The starting design is a nanobody against the EIIA component of a cellobiose phosphotransferase system from Lactobacillaceae. All structures and binding effects here come from computation, not measurement.

Target: MVEDERMQVIMGLIMHGGNAKSQAFQAIQLAKVGDFDGAKAAIAQADQSIKAAHDTQTDMLTKEAQGEHAKVDLYMVHAQDHVMNGITFRDLAVEMIAIYQKITDK

Starting binder: DVQLVESGGGLVQAGGSLRLSCAASGFTFSKYILYWGRQAPGKGREWVSGIRPSLGLTAYASSVKGRFTISRDNAKNTLYLQMNNLKPEDTALYYCARKLKGGTGFLTGAYWGQGTQVTVSS

Predicted complex (target, then binder):
């Protein structure tokens, strides 16, 4: 993999993970003030960001299965951390939305 | 007729403060989720803050949390935004909004005022 192309993949994964986290945080804020339609839309956006990260990872896993092993260094590990953080944050945001919904229903 | 009229904008030095007001009429003010949003030159509209209809929770975009405070006075049908420690990146047209029932997007799910300009010089 050309170094510039590898860094573009790394930066893309960081961006998609960060976007997912930001969009999930926005969903929590909207749910907090009772805007559950807005919260649902923000989760859908976070899911689109996670899908973009997954598509990038699927390309890498396909190459790995074909014998094209990716270089694993701190940059790639950091990029993966952003993706996993985005996924985890999105899942917790869904639970937080359910809590705010329960509070609103009282 | 629903009306939302923003005021209190102006030119302020970085680190300064402004208090925005939004006078509302034509609807039952106390029953609606209310928002502040902003639009910087050449950028799309950004959600800034929201407040529940009754004595409830407030929420903030991460970029303004700790610096901005949303509040409402139901007796005066007025929404407020206290903006402290202003930064040049806060420069924008600021507008208030009433959330529409069933609306799903920030831009498409709210009735908007015309806005008040805030300019923060460095």
């Amino acid at each position: 993999m050309v170094e510039d192309e590898r860094m573009q993949v790394i930066m893309g994964l960081i961006m998609h993970g960060g976007n997912a986290k930001s969009q999930a945080f926005q969903a929590i804020q909207l749910a907090k003030v009772g805007d559950f339609d807005g919260a649902k839309a923000a989760i859908a956006q976070a899911d689109q960001s996670i899908k973009a990260a997954h598509d990038t990872q699927t390309d890498m896993l396909t190459k790995e299965a074909q014998g094209e092993h990716a270089k694993v260094d701190l940059y790639m590990v950091h990029a993966q951390d952003h993706v996993m953080n985005g996924i985890t944050f999105r899942d917790l945001a869904v639970e937080m939305i359910a809590i705010y919904q329960k509070i609103t229903d009282k | 007729d629903v009306q939302l009229v923003e005021s209190g904008g102006g030119l302020v030095q970085a680190g300064g403060s402004l208090r925005l007001s939004c006078a509302a009429s034509g609807f039952t003010f106390s029953k609606y989720i209310l928002y502040w949003g902003r639009q910087a030159p050449g950028k799309g509209r950004e959600w800034v803050s929201g407040i529940r209809p009754s004595l409830g929770l407030t929420a903030y975009a991460s970029s303004v949390k700790g610096r901005f405070t949303i509040s409402r006075d139901n007796a005066k049908n007025t929404l407020y935004l206290q903006m402290n420690n202003l930064k040049p990146e806060d420069t924008a047209l600021y507008y208030c909004a009433r959330k529409l029932k069933g609306g799903t997007g920030f831009l498409t799910g709210a009735y908007w005022g015309q806005g008040t300009q805030v300019t923060v010089s460095s």

Numbering runs sequentially along each chain, without an antibody scheme. The binder sits over a helix end and the adjoining loop, where its I33 covers target V33, G34 and D35. Target D35 also takes a hydrogen bond from binder Y35 and a salt bridge from K99. Framework W47 lies against target Q26 and Q29, while CDR2 gathers around target K32 and V33. Each variant mutates the template, meaning the best binder so far.

## I33L/A59V

I33 in CDR1 covers the target loop, and A59 in CDR2 rests against target Q29 and K32. Modeling suggests that with I33L/A59V the binder loses much of its affinity. No reliable pose emerges. Both sites may be too snug for a different shape, though either mutation could be responsible.

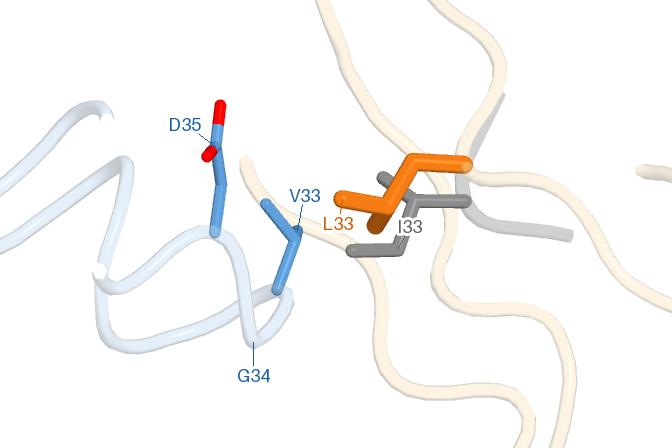
I33L beside target V33, G34 and D35, with the old side chain gray, the new one orange and target residues blue. Throughout, dashed lines are the polar contacts of just the one model drawn; the text follows the consensus of the predictions, so the two can differ.

## G50Y/G102R

Binder G50 grazes target V33, and G102 grazes target D37. Built from the template, the G50Y/G102R variant is predicted to be by far the weaker binder. It cannot be placed with confidence, perhaps because large side chains lack room where the glycines sit.

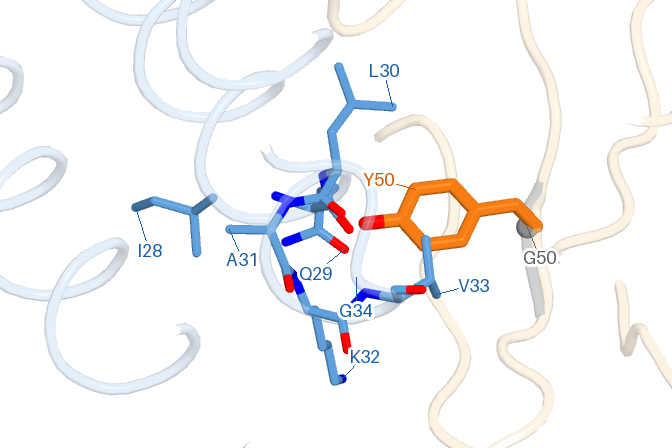
G50Y overlaid on the earlier pose, near target I28 through G34.

## R52K/L57I

In CDR2, R52 contacts target V33 and hydrogen-bonds to target T104, while L57 touches target K32 and Y100. In this binder, R52K/L57I barely alters predicted binding, so the template stays. K52 keeps V33 and I57 keeps K32, suggesting that the lost contacts are dispensable here.

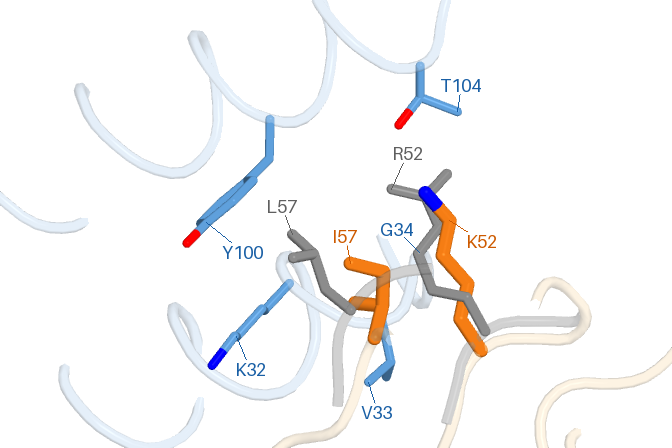
R52K/L57I with target K32, V33, Y100 and T104.

## Y35I/L57H

Binder Y35 hydrogen-bonds to target D35, and L57 leans on target K32 and Y100. Put simply, Y35I/L57H is expected to make the binder stick less tightly. I35 has no lasting contact, H57 only brushes the target, and R52 loses its hydrogen bond. A looser hold on D35 plausibly contributes.

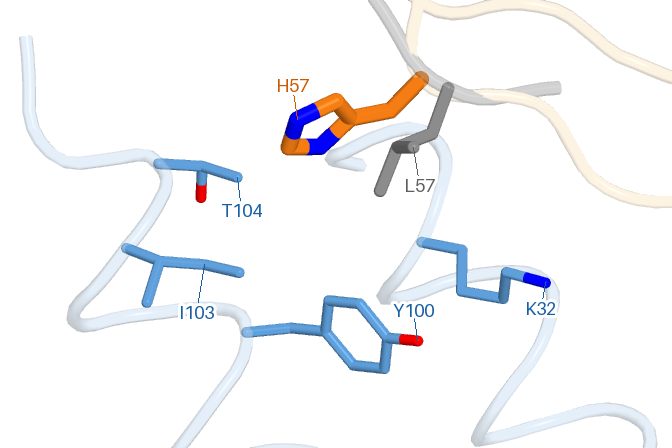
L57H near target K32, Y100, I103 and T104.

## G50A/R52L

Binder G50 and R52 both border target V33, with R52 also bonding to target T104. Modeling indicates a large loss of affinity upon G50A/R52L. There is no dependable pose to inspect. Both variants that replace G50 fare badly, so even a methyl may crowd that spot, but neither isolates it.

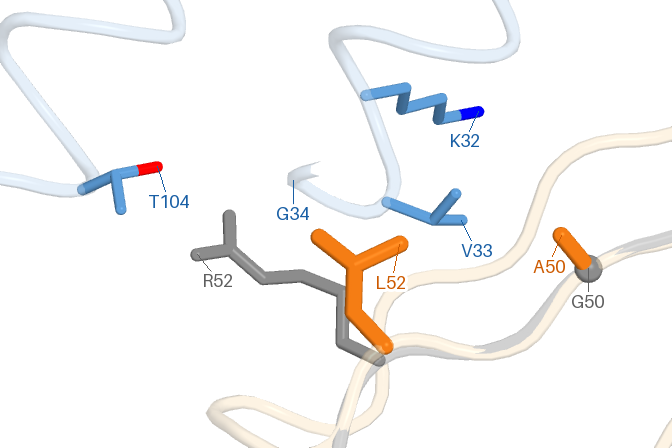
G50A/R52L overlaid on the earlier pose, near target K32, V33, G34 and T104.

## G105N/F106W

Neither G105 nor F106, both in CDR3, touches the target consistently. The G105N/F106W variant is computed to be the stronger binder and becomes the template. W106 reaches target L30, and binder T104 gains a backbone-to-backbone hydrogen bond with target G38, although Y60 loses its bond to target Q29. N105 stays unengaged, so the larger ring covering a hydrophobic leucine is the likelier explanation.

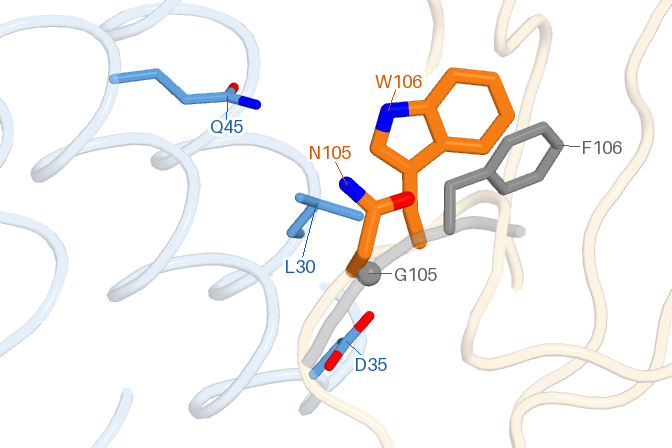
G105N/F106W with target L30, D35 and Q45.

## K99V/T104P

Binder K99 forms the salt bridge with target D35, and binder T104 holds the backbone bond to G38. Here K99V/T104P sharply reduces predicted binding. No trustworthy pose results. Valine has no charge and proline has no backbone NH, so both interactions could suffer.

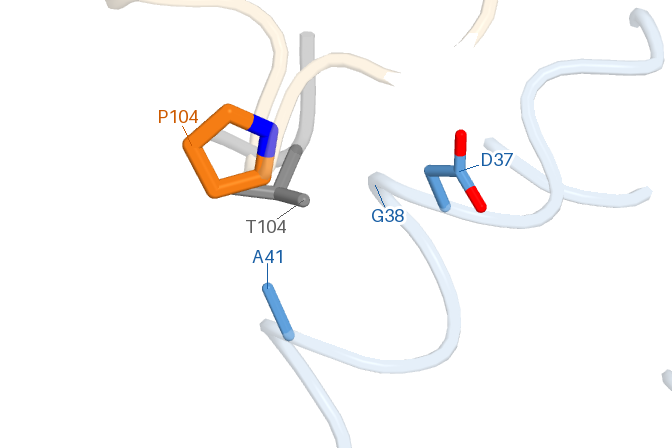
Binder T104P beside target D37, G38 and A41.

## L57R/L107E

Binder L57 rests on target K32, while L107 in CDR3 has no stable contact. In short, L57R/L107E makes the modeled binder stick more tightly, and both mutations carry forward. R57 lies against target K32 and Y100 and hydrogen-bonds to the K32 backbone and target T104, taking over both bonds from R52. Binder T58 also loses its bond to K32. Arginine's reach may help, but E107 could contribute without direct contact.

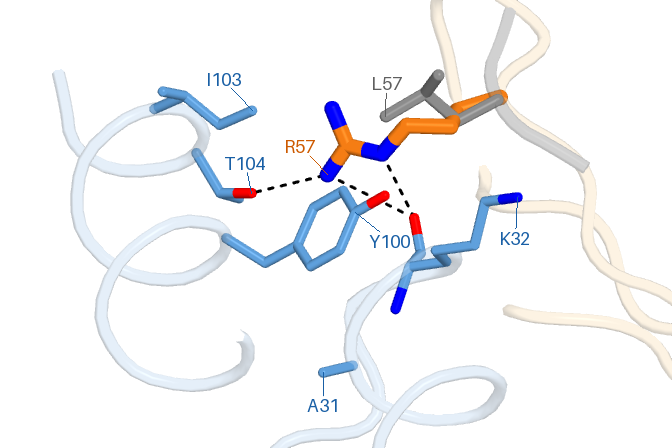
L57R among target K32, Y100 and T104.

## T58D/G103Y

Binder T58 skims target K32 and V33, and G103 skims target D37. Modeling suggests that T58D/G103Y costs a great deal of affinity. D58 gains a backbone bond to K32, but binder W47 and W106 both leave target L30, and the bond to target G38 disappears. The mutations may shift how CDR3 sits.

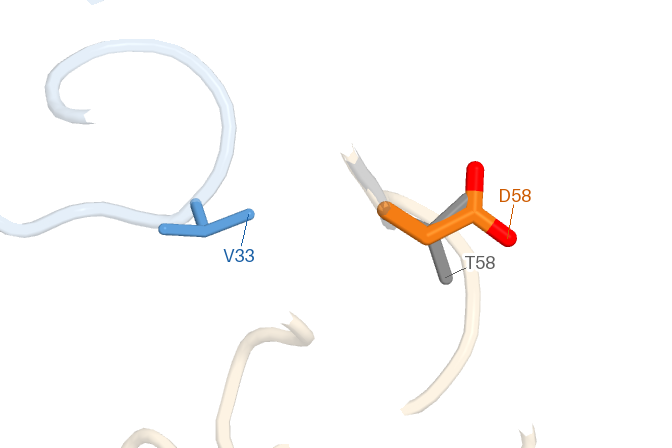
T58D beside target V33.

## R57E/T104S

Binder R57 bonds to target K32 and T104, while the binder's own T104 bonds to target G38. The R57E/T104S variant is predicted to be about as strong as the template, which is kept. S104 preserves the backbone bond. E57 makes only glancing contact, but R52 reclaims both hydrogen bonds, which may cushion the charge reversal.

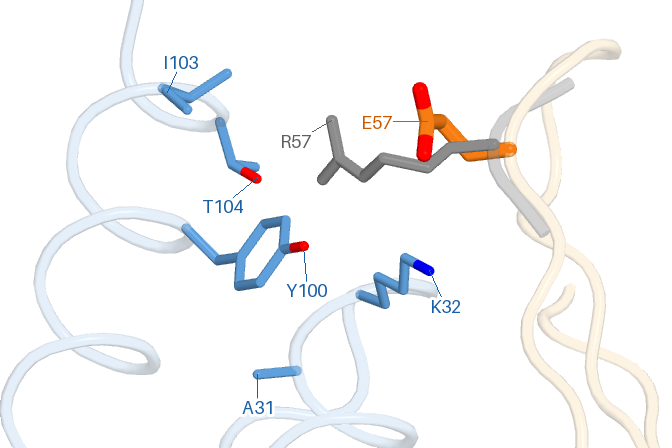
R57E near target K32, Y100 and T104.

## R57D/A59N

Binder R57 spans target K32, Y100 and T104, and A59 sits against target Q29 and K32. In this binder, R57D/A59N greatly reduces computed binding. N59 bonds to the Q29 backbone, but D57 hardly engages, and framework W47 and S62 lose target Q26 and F25 respectively. Since glutamate is tolerated at 57, extra bulk at 59 is a reasonable suspect.

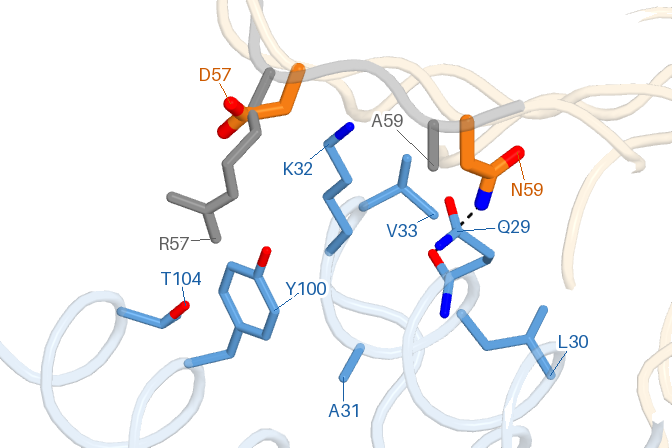
R57D/A59N with target Q29, K32, V33 and Y100.

## L55G/G56D

L55 and G56 lie in CDR2 without persistent target contacts. Put simply, L55G/G56D is predicted to make the binder stick more tightly, and this becomes the template. Neither new residue engages the target, and R57 loses its packing while keeping its hydrogen bonds. The contacts do not explain the gain; altered loop geometry is one possibility.

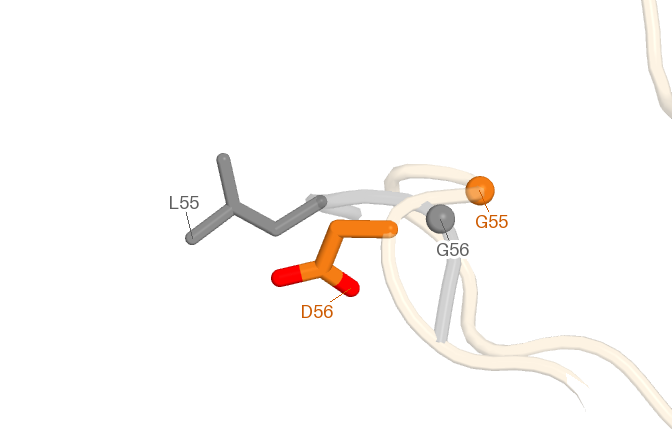
L55G/G56D, with the earlier binder overlaid on the variant's pose and no target residue near enough to draw.

## R57L/E107L

Binder R57 hydrogen-bonds to target K32 and T104, while E107 has no steady partner. Modeling suggests that restoring both leucines lowers affinity. L57 only brushes target K32 and V33, and binder R52 and T58 regain bonds to K32. Nothing replaces the bond to target T104, which may matter, as may the charge lost at 107.

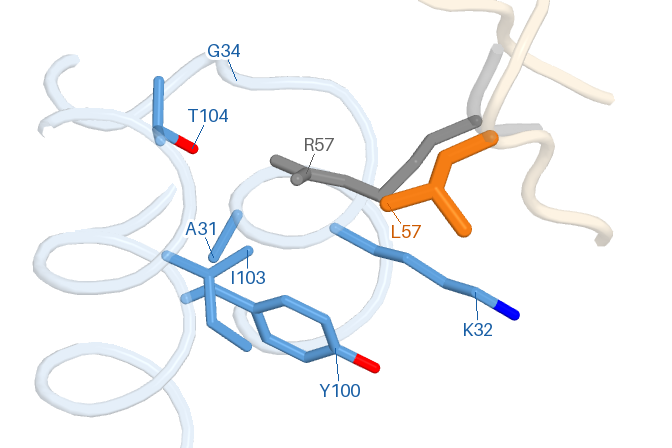
R57L near target K32, Y100 and T104.

## I51R/K99N

Binder I51 lightly touches target V33, and K99 pairs with target D35. The I51R/K99N variant is expected to be much weaker than the template. R51 adds no contact, the salt bridge is gone, and the bond to target G38 goes too. As with K99V, losing the positive charge is a likely cause.

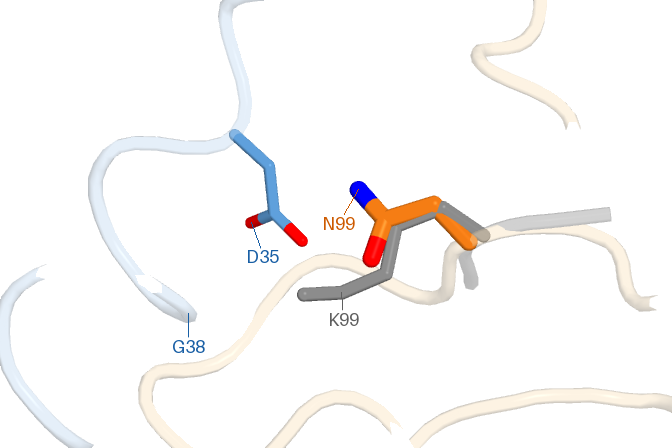
K99N with target D35 and G38.

## I33W/G103H

Binder I33 covers target V33, G34 and D35, while G103 just reaches target D37. In this binder, I33W/G103H cuts predicted binding severely. W33 gains a hydrogen bond to the V33 backbone but gives up D35, and H103 remains peripheral. The loop may suit isoleucine's compact shape better.

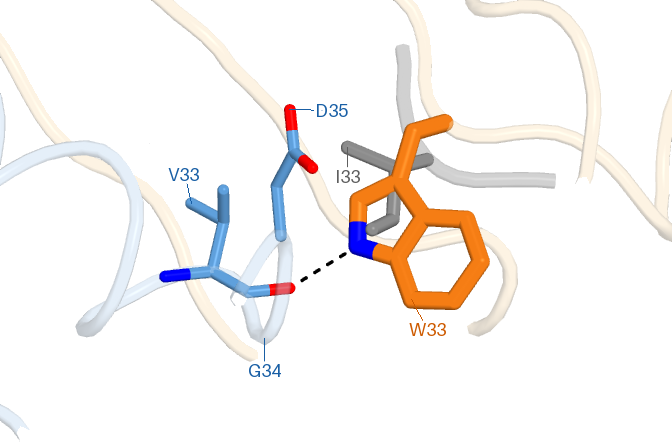
I33W against target V33, G34 and D35.

## Y35W/R52N

Binder Y35 touches target L30 and hydrogen-bonds to D35, while R52 rests on target V33. In plain terms, Y35W/R52N makes the modeled binder stick less tightly. N52 keeps V33, and W35 spreads over L30, V33 and D35, but the hydrogen bonds to target D35 and G38 are lost. Extra packing apparently does not compensate.

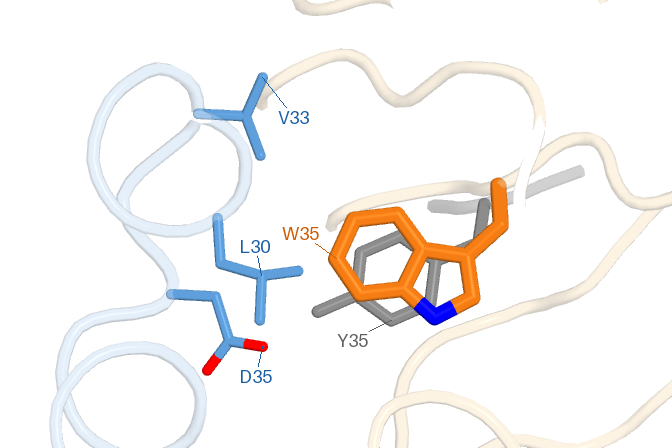
Y35W with target L30, V33 and D35.

## What the predictions favor

The best design carries L55G/G56D/L57R/G105N/F106W/L107E. It has a confidently modeled interface and is predicted to bind far better than the start.

Final binder: DVQLVESGGGLVQAGGSLRLSCAASGFTFSKYILYWGRQAPGKGREWVSGIRPSGDRTAYASSVKGRFTISRDNAKNTLYLQMNNLKPEDTALYYCARKLKGGTNWETGAYWGQGTQVTVSS

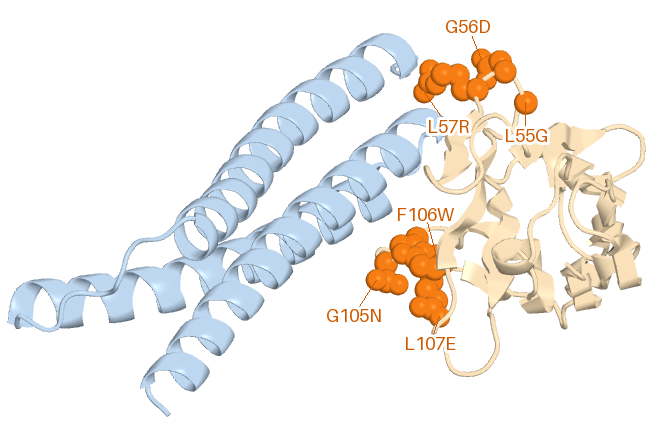
The final complex, with the target pale blue, the binder pale orange and side chains that differ from the start as orange spheres.

The predictions favor a binder that meets target D35 with a positive K99 and the hydroxyl of Y35, while I33 covers the loop. Target L30 suits aromatic neighbors, here binder Y35, W47 and W106. The CDR3 backbone should stay bonded to target G38, which either threonine or serine at binder 104 allows. In CDR2, an arginine at 57 or 52 can reach the target's K32 backbone and T104. Binder G55, D56, N105 and E107 accompany predicted gains without steady contacts of their own.

Because the mutations come in pairs, these individual roles remain inferences. The predictions argue against enlarging binder G50, A59 or G103, reshaping I33, putting proline at 104, or giving up either polar interaction with target D35.